# Refining a minibinder against a viral helix-turn-helix protein

The starting design was a helical minibinder of 66 residues, set against a helical patch on a DNA-binding, helix-turn-helix domain protein from a viral metagenome. All structures and binding outcomes described here were predicted by computer, not measured.

Target: MSRVKPQSRSQVRAQGEQKMNTIATIIKNSTLSLAEISRRLIIAGHKADASYVGRIARGEVMPSVELGMDIADILGVDPRLIEWRPEEVSK

Starting design: SRERALQRVIDELYRLMVERGFGDESEEDLRRDWRRQYERKEGDLEKFRAAMLEVIDHLAAEKAAQ

The predicted pose of the binder on its target:
């Protein structure tokens, strides 16, 4: 007995609610280290050492538009779906 | 031709990255990144090469300072 597991739930979430992922979650789920992200950003012409990328990841620094777009490209995600602020605050 | 010259420069950059201790970087990703930077330099091969050599020296210096 084969089952098609929860495609409809995934589809409903994509259609009914636009949910942004925090940059912290996106980086955590990637295979890239902060150092690797930093090196690729430096190749792209940014002054973004690993410490600075870490501050961005934790929501302590807001990247410029250009820097944020290159981070999104490195991570393979749509930059408009990145929440740069950390998840926080009671409801 | 111009494409062959670009390929030779990219091969040089990758070899240098590995020599400087960055062989753990994805070769495919680096080559894609470098080709994009070449395009951003308006296809000026010598300007592209000079800029990327400076970047590699910078990365190596940072690594050595740790």
């Amino acid at each position: 007995m084969s089952r098609v597991k929860p495609q409809s739930r995934s589809q409903v979430r994509a259609q009914g609610e636009q949910k942004m992922n925090t940059i912290a979650t996106i980086i955590k789920n990637s295979t890239l280290s902060l150092a690797e992200i930093s090196r690729r950003l430096i190749i792209a012409g940014h002054k973004a050492d690993a410490s600075y990328v870490g501050r961005i990841a934790r929501g302590e620094v807001m990247p410029s538009v250009e820097l944020g777009m290159d981070i999104a490209d490195i991570l393979g995600v749509d930059p408009r779906l990145i929440e740069w602020r950390p998840e926080e605050v009671s409801k | 031709s111009r494409e062959r010259a670009l390929q030779r420069v990219i091969d040089e950059l990758y070899r240098l990255m590995v020599e400087r201790g960055f062989g753990d970087e994805s070769e495919e990703d680096l080559r894609r990144d470098w080709r994009r930077q070449y395009e951003r330099k308006e296809g000026d091969l010598e300007k592209f090469r000079a800029a990327m050599l400076e970047v590699i020296d910078h990365l190596a210096a940072e690594k050595a300072a740790q």

From the binder's third helix, V55 and L59 covered target I42, reaching target I43 and R39 respectively. Loop residues F22 and E25 also met target R39. Along the second helix, D29 and D33 formed salt bridges with target R40, while binder R36 and R40 paired with target D73 and D70 respectively. Both chains have an R40, so target residues are always labelled as such.

## Round 1: W34->F

In the second helix, W34 only grazed target I43. Predicted affinity after W34->F stood above that of the starting design, and the variant became the current lead. F34 rested against target I43, suggesting that the smaller ring fitted this hydrophobic spot more readily.

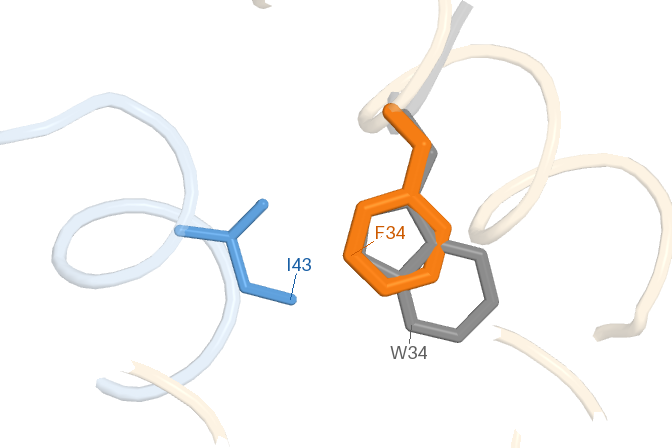
W34->F beside target I43, with the old side chain in gray, the new one in orange and the target in blue. Dashes in these pictures mark polar contacts in a single prediction; only those that persist from model to model count as bonds in the text.

## Round 2: R36->L

R36, in the second helix, formed a salt bridge with target D73. In silico, R36->L lowered affinity for the target. Leucine hardly reached the aspartate, and although R32 picked up a bridge to it, that apparently did not repay the loss.

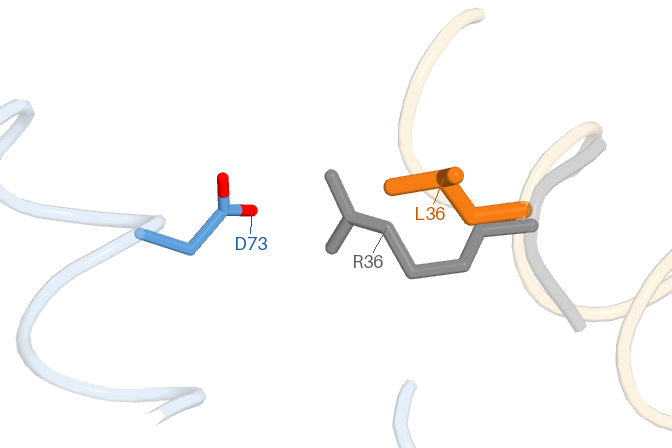
R36->L, shown with target D73.

## Round 3: E62->Q

E62, in the third helix, had no lasting contact with the target. Of the current lead and the E62->Q variant, the better predicted binder was the lead, by far. Q62 just brushed target I42, which does not explain so large a drop.

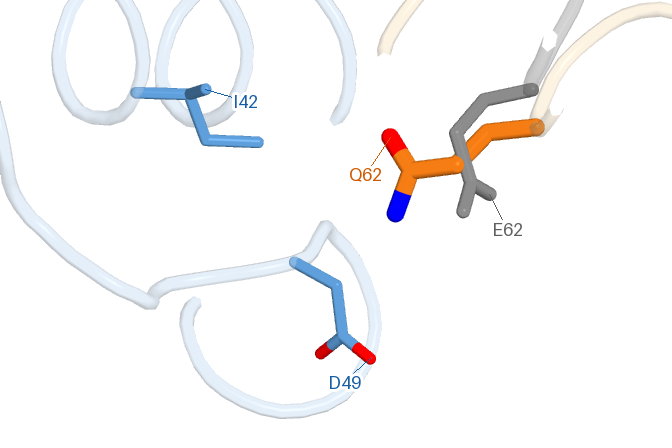
E62->Q, shown with target I42 and D49.

## Round 4: R40->W

Binder R40 reached from the second helix to pair with target D70. Once R40->W was introduced, the design became a much weaker binder in the prediction. It could not be placed reliably on the target, plausibly because tryptophan cannot supply the positive charge for that salt bridge.

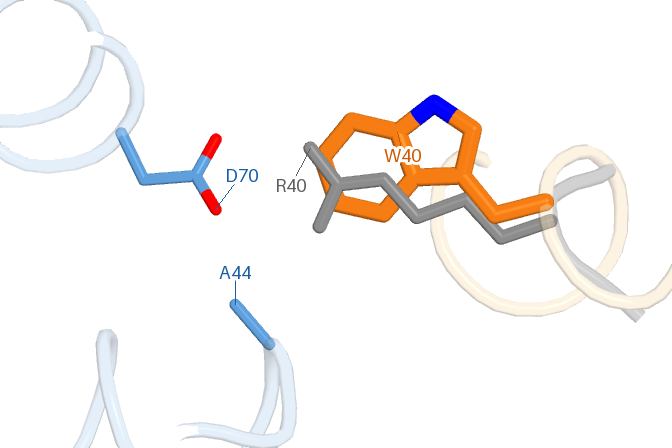
Binder R40->W, with the variant laid onto the earlier design's pose near target A44 and D70.

## Round 5: V55->A

V55, in the third helix, lay against target I42 and I43. The V55->A variant was modelled as a weaker binder than the current lead. Alanine retained only target I42, which H58 now also touched, and D29 lost its packing against target R40. The shorter side chain probably left the hydrophobic patch underfilled.

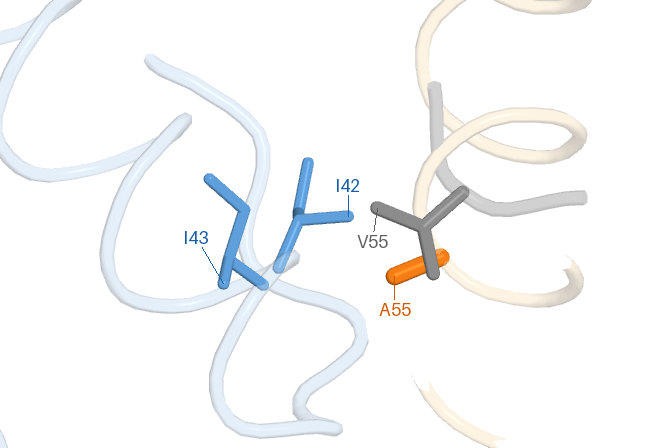
V55->A beside target I42 and I43.

## Round 6: F22->Q

The ring of loop residue F22 leaned on target R39. The computed effect of F22->Q on binding was negative. Glutamine still touched that arginine, but a flat aromatic face likely made a better partner for it than a flexible amide.

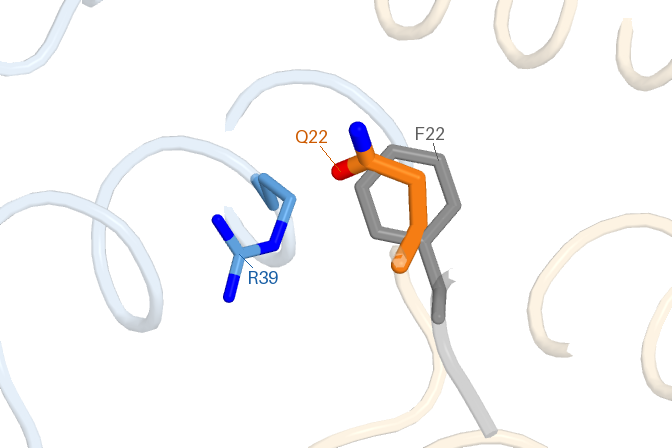
F22->Q beside target R39.

## Round 7: D29->L

D29, in the second helix, both nestled against target R40 and formed a salt bridge with it. Predicted affinity after D29->L fell below that of the current lead. Leucine preserved the packing without the bridge, suggesting that the negative charge mattered here.

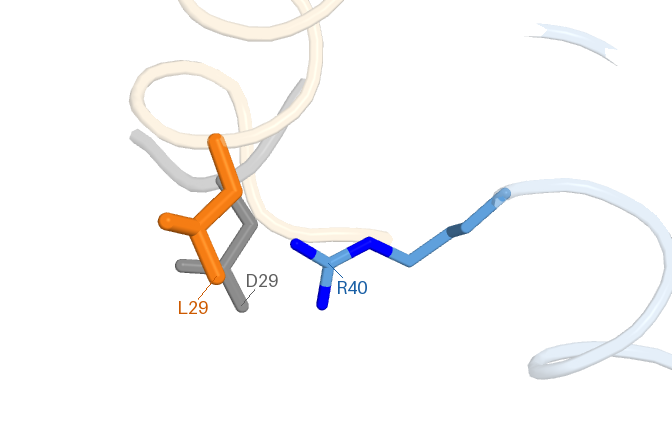
D29->L, shown with target R40.

## Round 8: V55->I

This swap added one carbon to the valine lying across target I42 and I43. In silico, V55->I reduced affinity. Isoleucine touched the same residues, so the contacts gave no explanation. Since alanine had also lost, the site may favor valine's particular size.

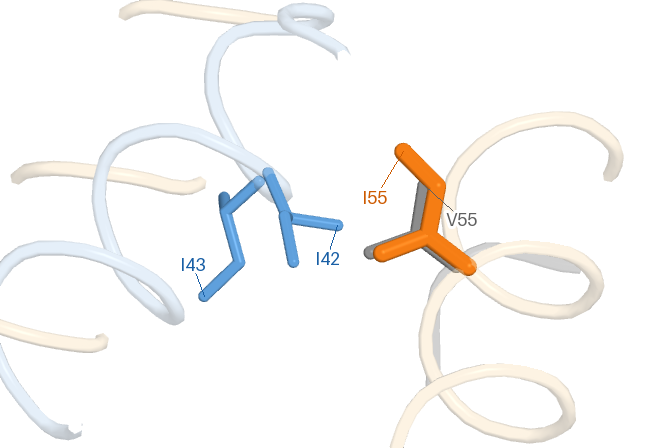
V55->I beside target I42 and I43.

## Round 9: F22->M and D33->E

F22 rested on target R39, while D33, in the second helix, bridged to target R40. Between the current lead and this double variant, the lead was expected to bind better.

M22 kept its contact with target R39. E33 gave up the bridge, touching target I43 and approaching the like charge of target D73. Meanwhile, E25 gained a bridge to target R40, and R32 no longer sat near that arginine. Either acid repulsion or the missing ring could account for the decline.

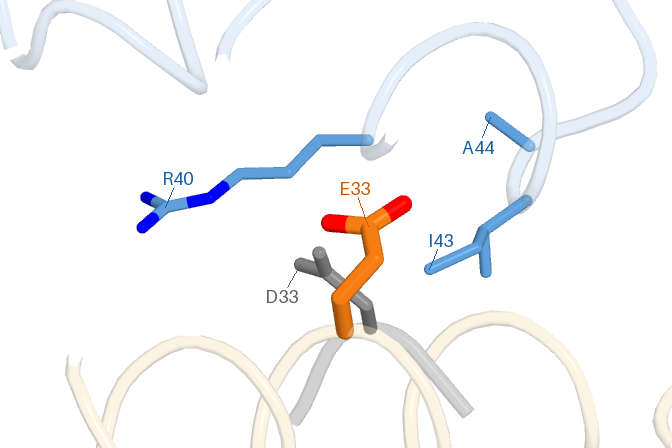
D33->E, shown with target R40, I43 and A44.

## Round 10: R40->G

This swap removed the binder side chain that paired with target D70. With R40->G in place, predicted binding became far weaker, and the bound arrangement was uncertain. Both a bulky and a minimal replacement had now fared badly, pointing to loss of the arginine's salt bridge, although glycine may also have loosened the helix.

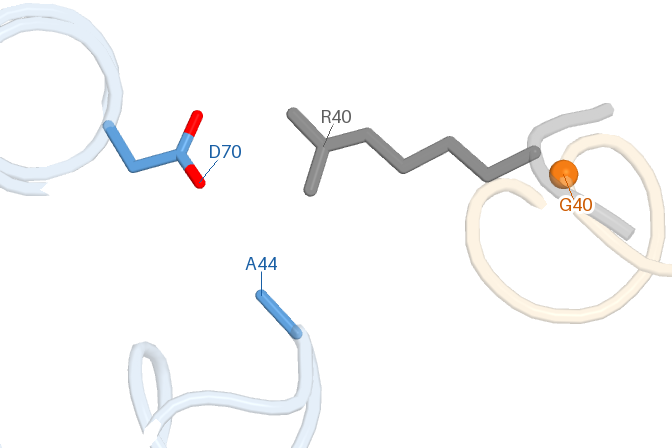
Binder R40->G, shown with target A44 and D70.

## Round 11: D33->L

In the current lead, D33 still formed its salt bridge with target R40. The D33->L variant was predicted to be a far stronger binder and took over as the lead.

L33 lay along target R40. Elsewhere, E25 bridged to that arginine, R32 left its vicinity to pair with target D73, and L59 reached target I43. D29 lost its packing but kept its bridge. An arginine has a nonpolar stem as well as a charged tip, so leucine probably supplied hydrophobic cover while neighboring acids satisfied the charge.

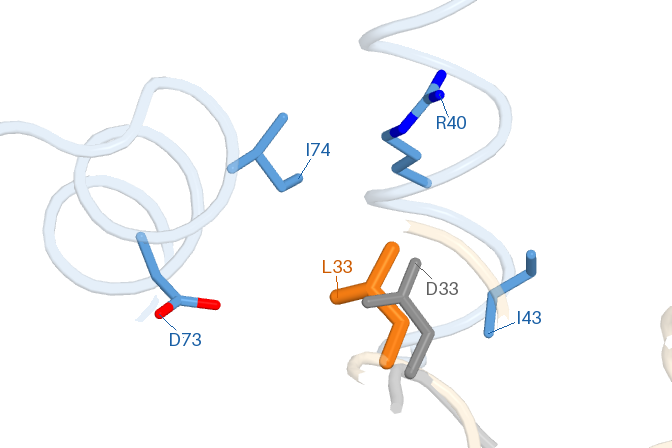
D33->L, shown with target R40, I43, D73 and I74.

## Round 12: L33->E

Here an acid replaced the leucine resting on target R40. The modelled effect of L33->E on binding was strongly negative. E33 touched target R40 and I43, and E25 settled against target R39, but R32 lost its bridge to target D73 and L59 lost target I43. Leucine had now beaten both acids, suggesting that this position preferred a nonpolar side chain.

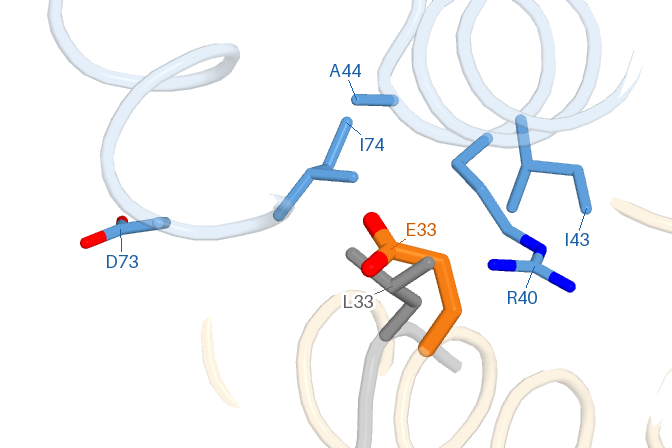
L33->E, shown with target R40, I43, A44, D73 and I74.

## Round 13: M17->L and D29->N

M17, in the first helix, made only glancing contact with target I43, while D29 bridged to target R40. Computed affinity after both swaps stood far below that of the current lead. No dependable placement emerged. Neutralizing D29 would fit the result of round 7, but M17->L was never tested alone and may have contributed.

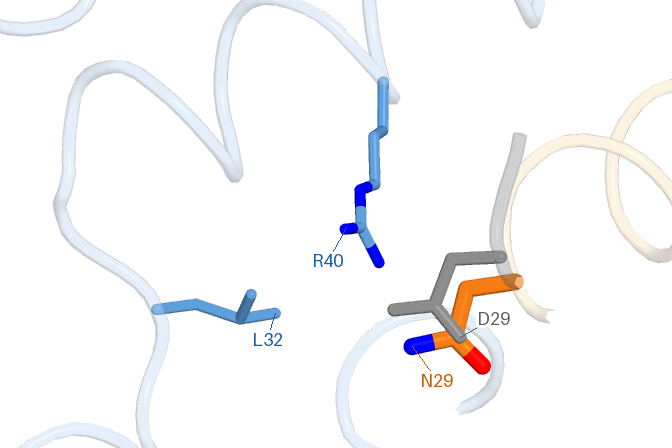
D29->N, shown with target L32 and R40.

## Round 14: E25->S and Q37->A

Loop residue E25 bridged to target R39 and R40 but sat near the like charge of target E36. Q37, in the second helix, lay against target I43 and A44. In silico, the two swaps together raised affinity, and the variant became the current lead.

S25 formed a hydrogen bond with target E36, and A37 only skimmed target I43. D29 regained its packing against target R40, while L59 lost target I43. Trading repulsion for a hydrogen bond may have helped, as may alanine's preference for helices, but neither swap was isolated.

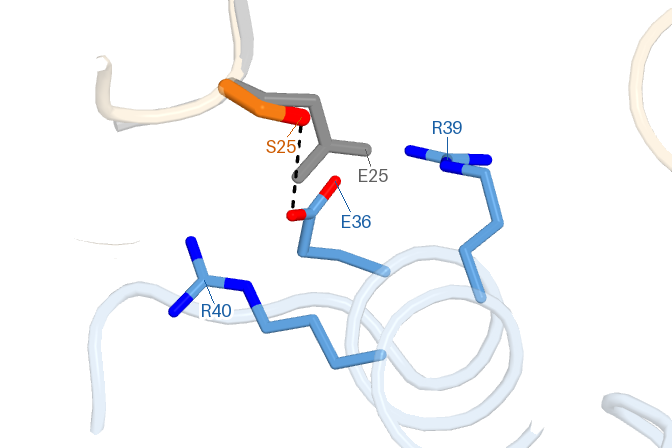
E25->S, shown with target E36, R39 and R40.

## Round 15: L6->V

L6, in the first helix, made no persistent contact with the target. Of the current lead and the L6->V variant, neither was clearly the better predicted binder, so the lead stayed. Valine likewise remained off the interface, which probably explains the tie.

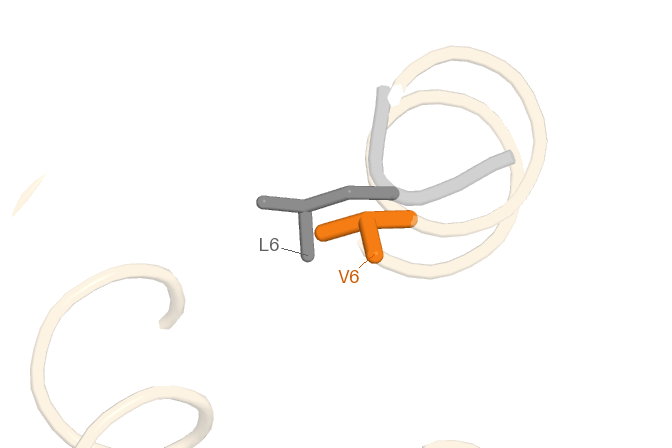
L6->V, with no target residue near enough to draw.

## Round 16: I56->V

I56 sat next to V55 in the third helix without steadily touching the target. Once I56->V was introduced, modelled binding became neither appreciably tighter nor weaker, and the swap was not kept. V56 also stayed clear of the target. V55 lost its contact with target I42, apparently at little cost.

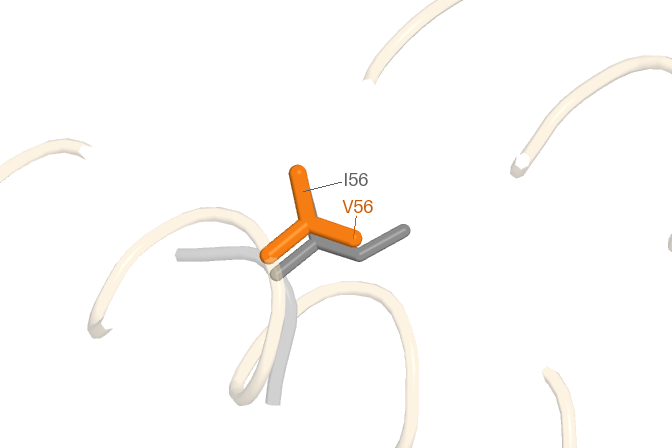
I56->V, with no target residue within drawing range.

## Round 17: R4->E

R4, in the first helix, had no regular partner on the target. The R4->E variant was about the same as the current lead in predicted binding, and the lead was retained. E4 found no partner either, so the reversed charge was presumably too remote to matter.

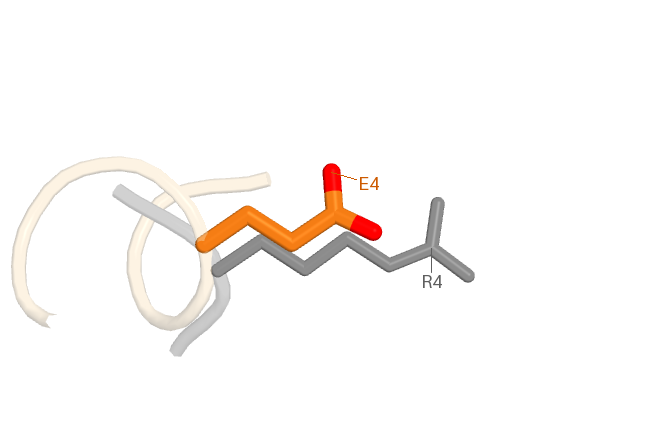
R4->E, with no target residue close enough to show.

## What this target wants from a binder

The best design overall came from round 14 and carried E25->S, D33->L, W34->F and Q37->A. It was predicted to bind far better than the starting design, with a confidently modelled interface.

Final design: SRERALQRVIDELYRLMVERGFGDSSEEDLRRLFRRAYERKEGDLEKFRAAMLEVIDHLAAEKAAQ

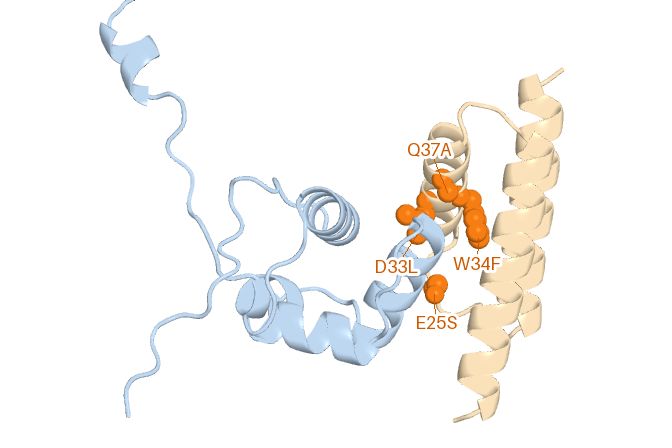
The whole final complex, with the target in pale blue, the binder in pale orange and the side chains changed from the start as orange spheres.

The predictions favored well-fitted nonpolar cover over target I42 and I43 and the nearby arginines. That meant phenylalanine at 34 against target I43, valine at 55 across both isoleucines, and leucine at 33 along target R40. An aromatic ring at 22 suited target R39, and L59, which was never varied, spanned target R39 and I42.

Around this patch they favored complementary charges: D29 for target R40, R32 and R36 for target D73, and especially binder R40, which bridged to target D70 and hydrogen-bonded to the backbone of target A44. A small polar serine at 25, facing target E36, was favored jointly with alanine at 37.

The predictions argued against placing an acid at 33, resizing V55, removing the ring at 22, or neutralizing binder positions 29, 36 and 40. They also disfavored glutamine at 62, for reasons the contacts did not reveal, whereas the swaps tried at 4, 6 and 56 made little difference.